Q: A methionine on one of the target's helices lies amid a hydrophobic patch bordered by charged side chains. The target is an ABM domain-containing protein from Lentinula, and the binder is a 69-residue minibinder.

Target: MRIGNIRFISDDTKESAHITRPQSQEMSLANPPQKTASGRFLIIATIRSKPGKEETLAELLKLIQKRANSDEEPGTFTYRVTRRIDAEGKHLSDFVIIEEYDGAAGLKAHMAAAPFQDVIKIAKEQDLMDGELSGDFLDEI

Starting binder: QLSNIFRWFFPDDEEILEFLEEALEEIFEKNGEEEEAEEVFEEIKELVENGELDKAFDLYFDIRDELNQ

This is the structural model for those sequences.
Amino acid sequence: MRIGNIRFISDDTKESAHITRPQSQEMSLANPPQKTASGRFLIIATIRSKPGKEETLAELLKLIQKRANSDEEPGTFTYRVTRRIDAEGKHLSDFVIIEEYDGAAGLKAHMAAAPFQDVIKIAKEQDLMDGELSGDFLDEI
Amino acid sequence: QLSNIFRWFFPDDEEILEFLEEALEEIFEKNGEEEEAEEVFEEIKELVENGELDKAFDLYFDIRDELNQ
């Protein structure tokens, strides 16, 4: 009998404890790339509104969009504020912002702009967001 | 909380400090007070180095709002 220590896993007393590290907790500390092969810097950012705050958040994000698409931000190529929709086309609480910059320098200039900084301060003061910003950093192929 | 948004775009403390230093210098230059920018930045830098990123951004925004009135 040379079974040694091989134990048939016939005892399923173990529940899979489930320990699943929620992915969102670790993604709250995003680290964008420093450069891209294209030299452009694309972001798909998602911001979820708290229930009942959607229209307030929408108006604030439009202020950022207006400046981002103006001549004052030449390093911002695309800034489009959108909302997720359900199967009937009804707007949901998730805002998705489609952004493209002239490299990391364009993004840095966007974040230094007064409308960006004013809006994030107001969103914090009025508790408009449900959770943290999330998103993806992309490079066009 | 505000710090989390900026941390999302800047991966470490050195990049955050570079951003804040440049932003502060621009604000104080517009007000003709470049030497005061250095004093404020040193206070913000100490907060960041002590792991108090939220306080660093609160101080930055308070100064920005005061000088942009």

How does the binder meet that methionine?

A: Its F6, F9, F10 and F19 all pack against it, at target position M111. Every structure and binding outcome here is computed, not measured. Each mutant is compared with the template, the best design so far.

Q: Binder R64, on helix 4, hydrogen-bonds to target Q117 and forms a salt bridge with D118. What does R64N do?

A: Predicted affinity falls sharply, and the complex has no reliable pose. Asparagine is short and neutral, so it probably cannot replace arginine's reach or charge.

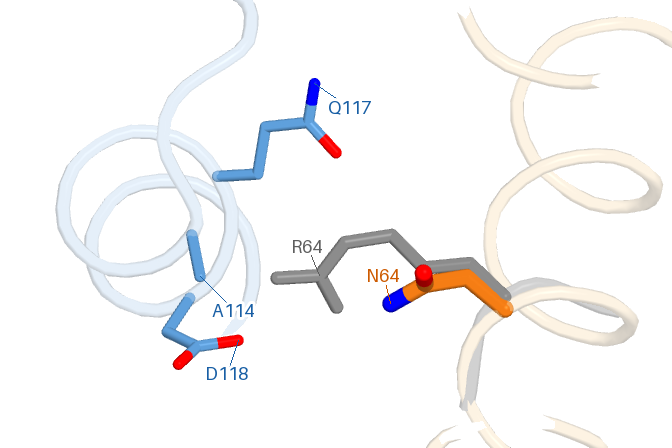
R64N near target A114, Q117 and D118, with the old side chain gray, the new one orange and target residues blue. Only one of the repeated predictions is pictured each time, with dashes for its possible hydrogen bonds; the discussion ignores those that don't recur across predictions.

Q: Binder L2, on helix 1, packs against target I120 and K124. What about L2Q?

A: Predicted binding is essentially unchanged, and the template stays. Glutamine makes no lasting contact and the binder sits differently, suggesting that the leucine's packing is dispensable.

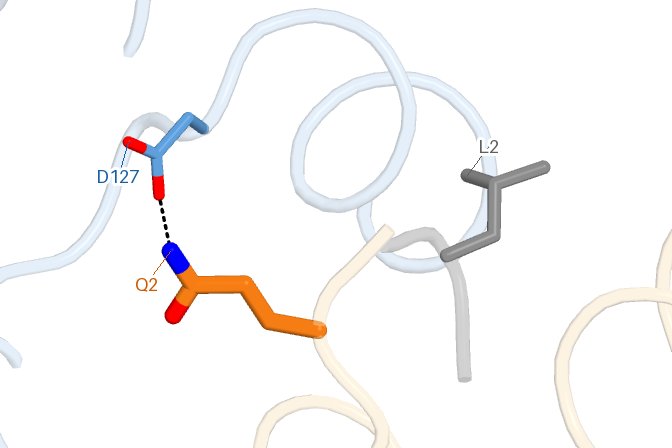
L2Q with target D127.

Q: And P11T, in the binder loop that rests on target N31 and P32?

A: Predicted affinity holds about level, so proline stays. Threonine hydrogen-bonds to N31, while the pose shifts and binder N4 leaves target E132. The gain and losses may cancel.

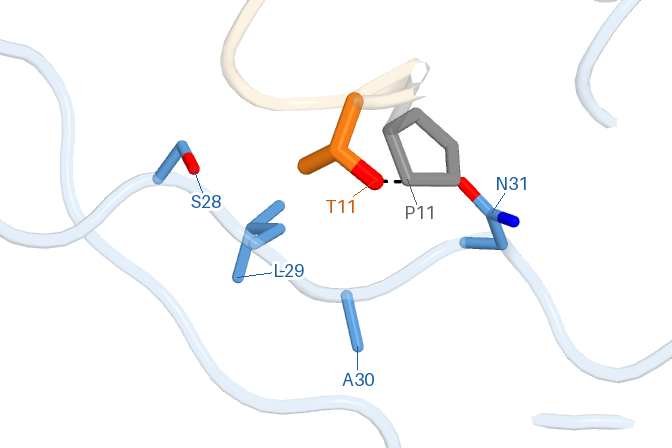
P11T with target S28, L29, A30 and N31.

Q: Binder W8, on helix 1, touches target A30, I43, L133, S134, G135 and F137. How does W8F fare?

A: It is expected to enhance affinity greatly, and becomes the template. In a shifted pose, phenylalanine lies on the strand around L133, S134 and G135. Since it touches less than tryptophan did, the contacts alone do not explain the gain; a smaller ring may let the helix seat better.

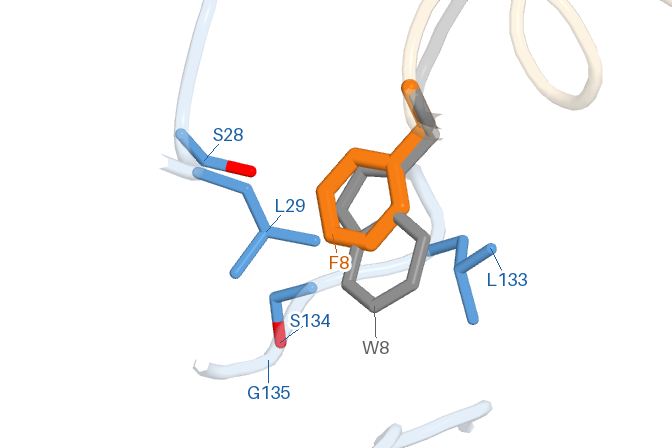
W8F with target S28, L29, L133, S134 and G135.

Q: On the same helix, binder I5 packs on target I120. What happens with I5L?

A: The mutant is a much poorer predicted binder. Leucine touches both F116 and I120, and as the pose shifts, binder R64 gains a hydrogen bond to Q117. Those contacts do not account for the loss, though isoleucine's branching near the backbone may fit better.

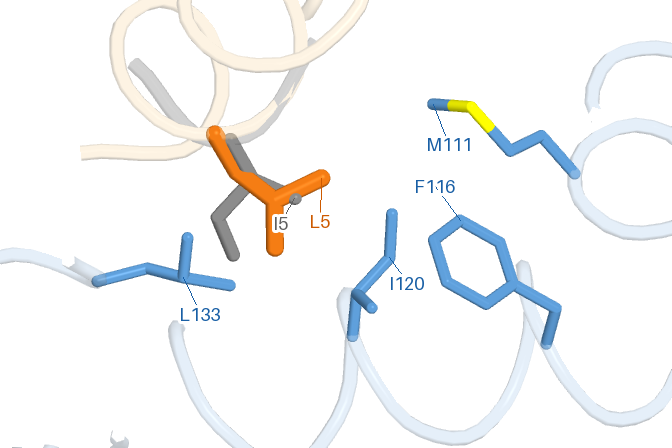
I5L with target M111, F116, I120 and L133.

Q: Next is F6Y/R7V/P11L/E43D. Binder F6 packs on target M111, F116 and I120, and P11 on N31 and P32; R7 and E43 have no regular partner.

A: Predicted binding is greatly reduced, leaving the binder's placement uncertain. Tyrosine's hydroxyl could be costly in a hydrophobic patch, but no mutation here is tested alone.

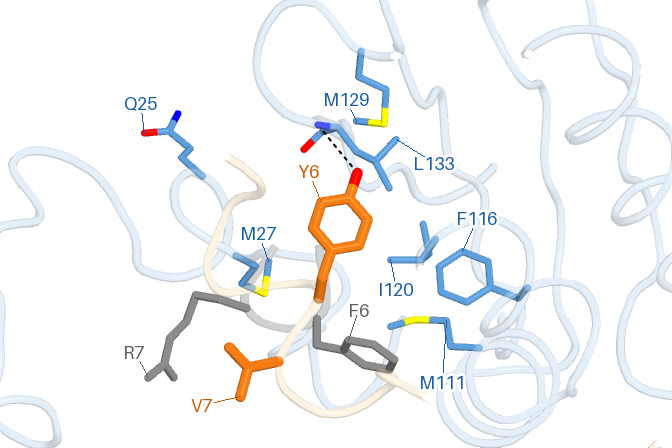
F6Y and R7V with target M27, M111, F116 and I120.

Q: Binder F19, on helix 2, rests on target M111 and A112. What does F19L give?

A: Predicted affinity falls. Leucine touches K108 and A112 but misses M111. The shifted pose adds contacts elsewhere, including a salt bridge from binder E15 to target K108, while binder F61 loses target I120. A larger, aromatic side chain probably covers the methionine better.

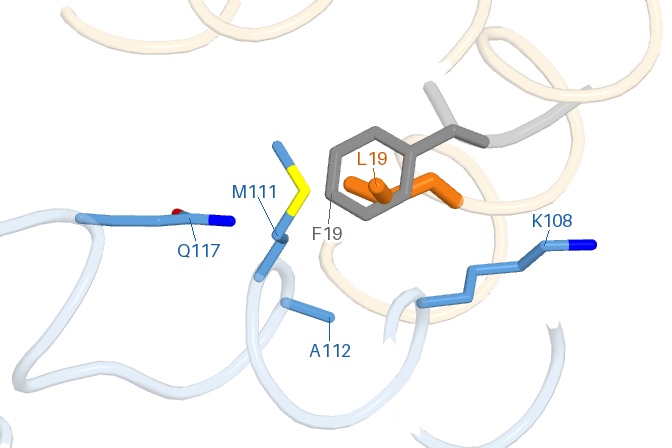
F19L with target K108, M111, A112 and Q117.

Q: What of E43Q, at a position on binder helix 3 with no consistent target contact?

A: There is little change in predicted binding, and the mutation is not kept. The pose shifts, but glutamine finds no partner either, so this charge seems to matter little.

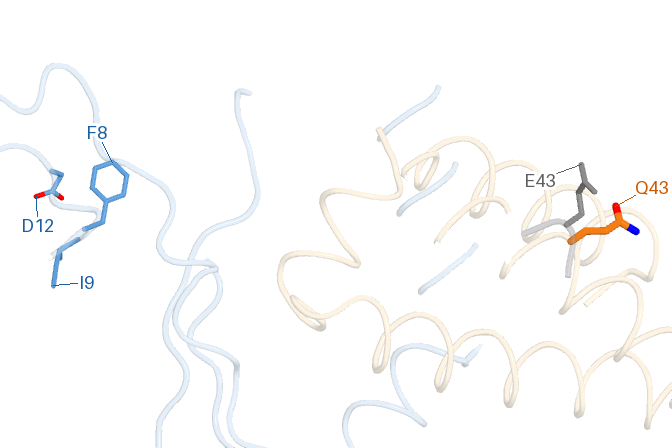
E43Q with the target's F8, I9 and D12.

Q: Binder F9, on helix 1, sits against target I43, L107, M111 and L133. How about F9L?

A: This is expected to reduce affinity severely, and no dependable pose emerges. Leucine is still hydrophobic, but probably lacks the size and flat face to fill the space between the target's helix and strands.

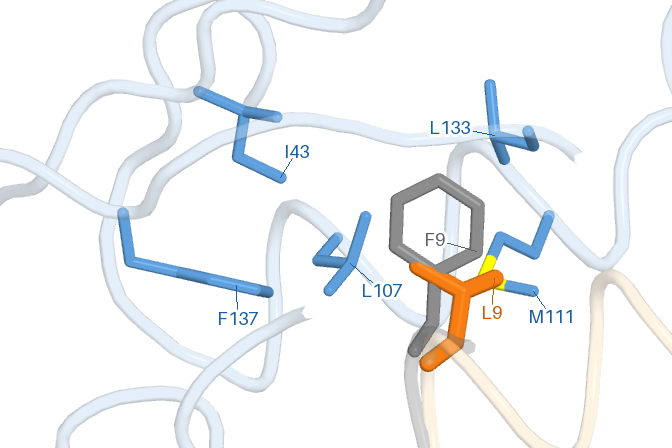
F9L with target I43, L107, M111, L133 and F137.

Q: In R7M/E15M/L59F/E66Q, binder E15 only grazes target Q34, and the others make no persistent contact. What follows?

A: Predicted affinity drops steeply, and the docking becomes uncertain. The old contacts offer little explanation. Added hydrophobic groups and lost charges might disturb the binder itself, but the cause cannot be assigned.

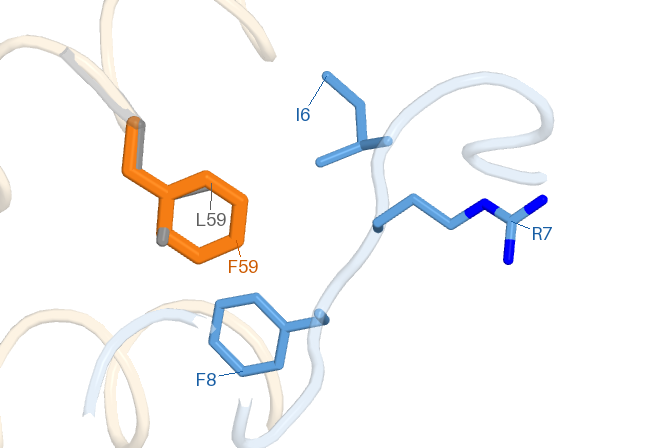
L59F with target I6, R7 and F8.

Q: R7N/F9L/E21R/E33L changes binder F9, with its hydrophobic contacts around target M111, along with positions that have no stable contact. How does it compare?

A: It is a far poorer predicted binder, without a trustworthy pose. F9L alone has a similar effect and could be enough to explain this; the other mutations evidently do not rescue it.

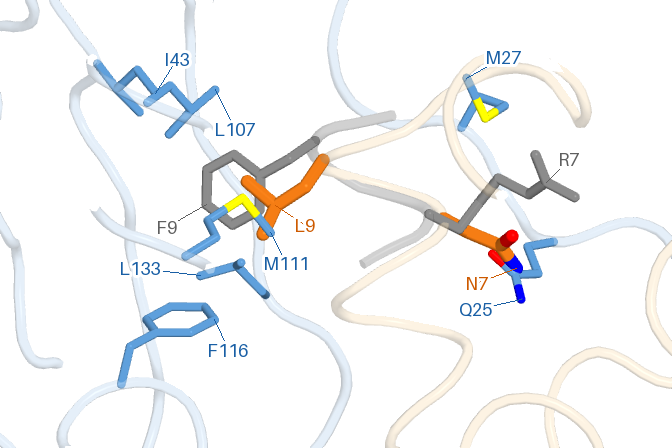
F9L and R7N with target M27, I43, L107, M111 and L133.

Q: Now L2Y/R7K/F19W/D54E. Binder L2 touches target I120 and K124, F19 touches M111 and A112, and R7 and D54 have no fixed partner.

A: Predicted binding is improved, and all four mutations enter the template. The pose shifts, with Y2 keeping I120 and K124 and W19 spanning M111 and Q117. K7 and E54 remain unengaged. Broader aromatic coverage is a plausible reason, consistent with the F19L result, but no single mutation can take the credit.

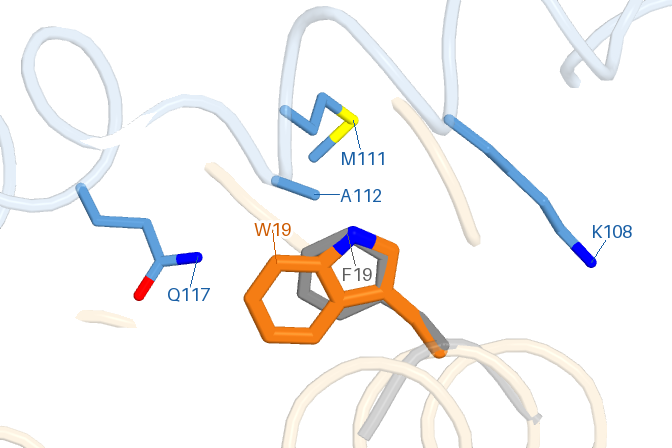
F19W with target K108, M111, A112 and Q117.

Q: Binder F61, on helix 4, packs on target Q117 and K121. What does F61E do?

A: Predicted affinity falls a long way, and the pose is unresolved. Although glutamate might pair with lysine, the ring's packing against these long side chains is probably worth more. Target D118 could also repel the new charge.

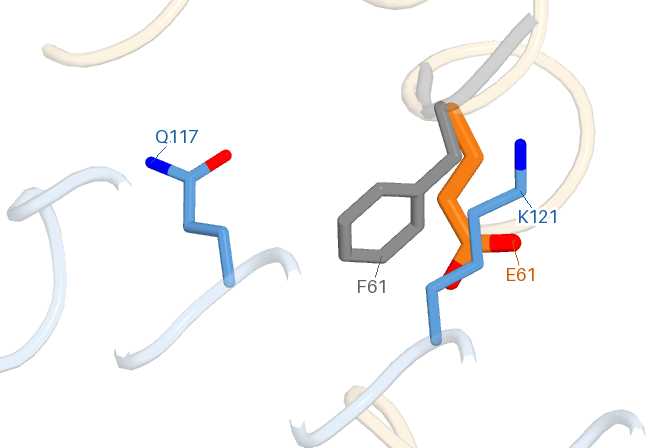
F61E with target Q117 and K121.

Q: Consider I5T/F8K/E66A/N68G. Binder I5 now touches target I120 and M129, and F8 touches I43, L133, S134, G135 and F137. E66 and N68 have no sustained contact.

A: The set is expected to reduce affinity greatly, and yields no convincing placement. Putting polar and charged groups into hydrophobic sites is the likely cost, although the mutations' separate effects are unknown.

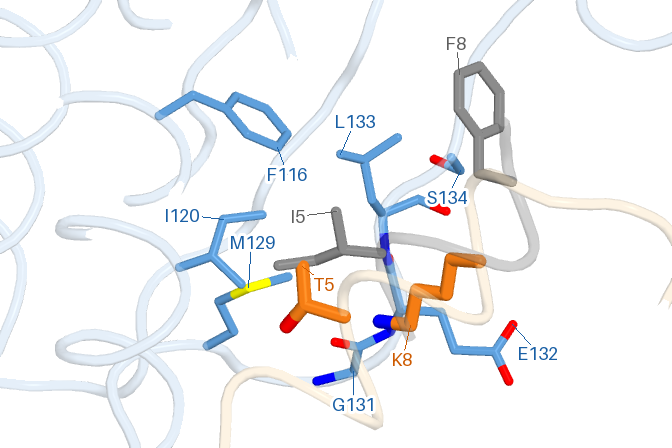
F8K and I5T with target F116, I120, M129, L133 and S134.

Q: Binder A23, on helix 2, has no regular contact with the target. What about A23N?

A: Predicted affinity rises, making this the new template. With a shift in pose, asparagine packs on target A112 and hydrogen-bonds to Q117. Its amide seems to reach a polar partner that alanine can neither reach nor bond with.

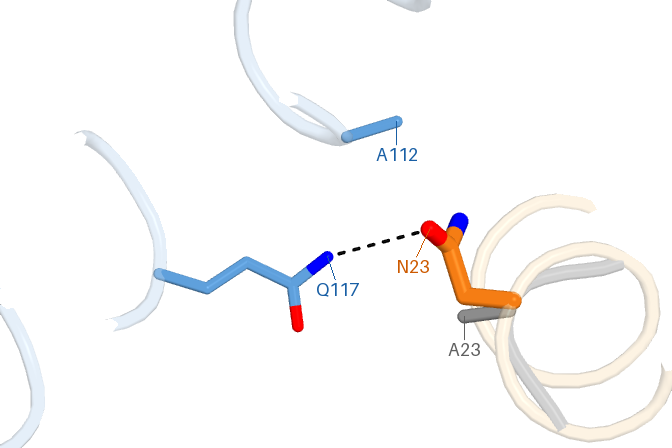
A23N with target A112 and Q117.

Q: And Q1A/E33A/I63D/L67I? Binder Q1 brushes target K124, and E33 brushes M1, R2 and I3. On helix 4, I63 packs on target I6, and L67 on target I3.

A: Predicted binding stays about the same, so the template is retained. The pose shifts and none of the new residues holds a contact, suggesting that these touches, mostly with the target's N-terminal stretch, contribute little.

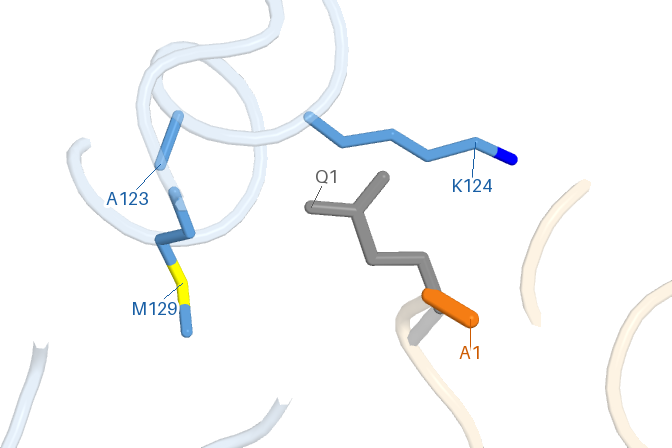
Q1A with target A123, K124 and M129.

Q: Which design is best overall?

A: The one carrying L2Y/R7K/W8F/F19W/A23N/D54E. It is a far better predicted binder than the start, and its interface is modelled with confidence.

Final binder: QYSNIFKFFFPDDEEILEWLEENLEEIFEKNGEEEEAEEVFEEIKELVENGELEKAFDLYFDIRDELNQ

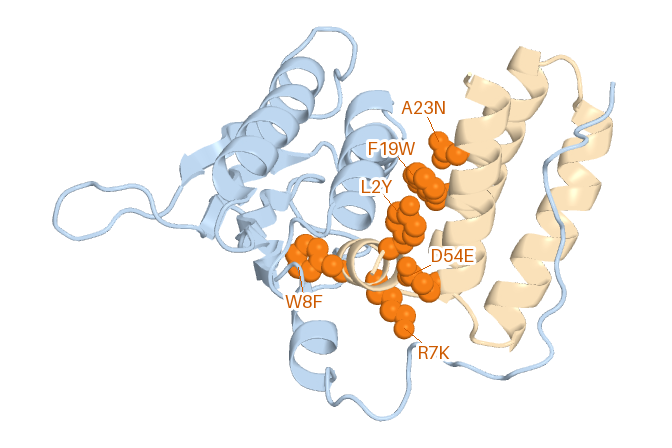
The whole final complex, with the target pale blue, the binder pale orange and side chains that differ from the start as orange spheres.

Q: What does this target want from a binder?

A: The predictions favor a closely fitted hydrophobic face on binder helix 1. Position 8 prefers phenylalanine to tryptophan against the target strand around L133 to F137. Position 9 prefers phenylalanine to leucine among target I43, L107, M111 and L133, and position 5 prefers isoleucine to leucine beside target I120. Binder F6 also covers M111 and I120, though it is never tested alone.

Around that core, they favor an aromatic residue at binder position 19 over target M111, and asparagine at 23 to bond with Q117. On helix 4, they favor phenylalanine at 61 against Q117 and K121, and arginine at 64 to pair with D118. Binder positions 2, 11 and 43 tolerate the single mutations tried, and contacts with the target's N-terminus look optional.

The predictions argue against swapping binder F9, F19 or I5 for leucine, putting an acid at 61, or giving up the long, positive side chain at 64. Polar or charged residues at 5 and 8 look risky too, though that evidence comes from a combined mutant.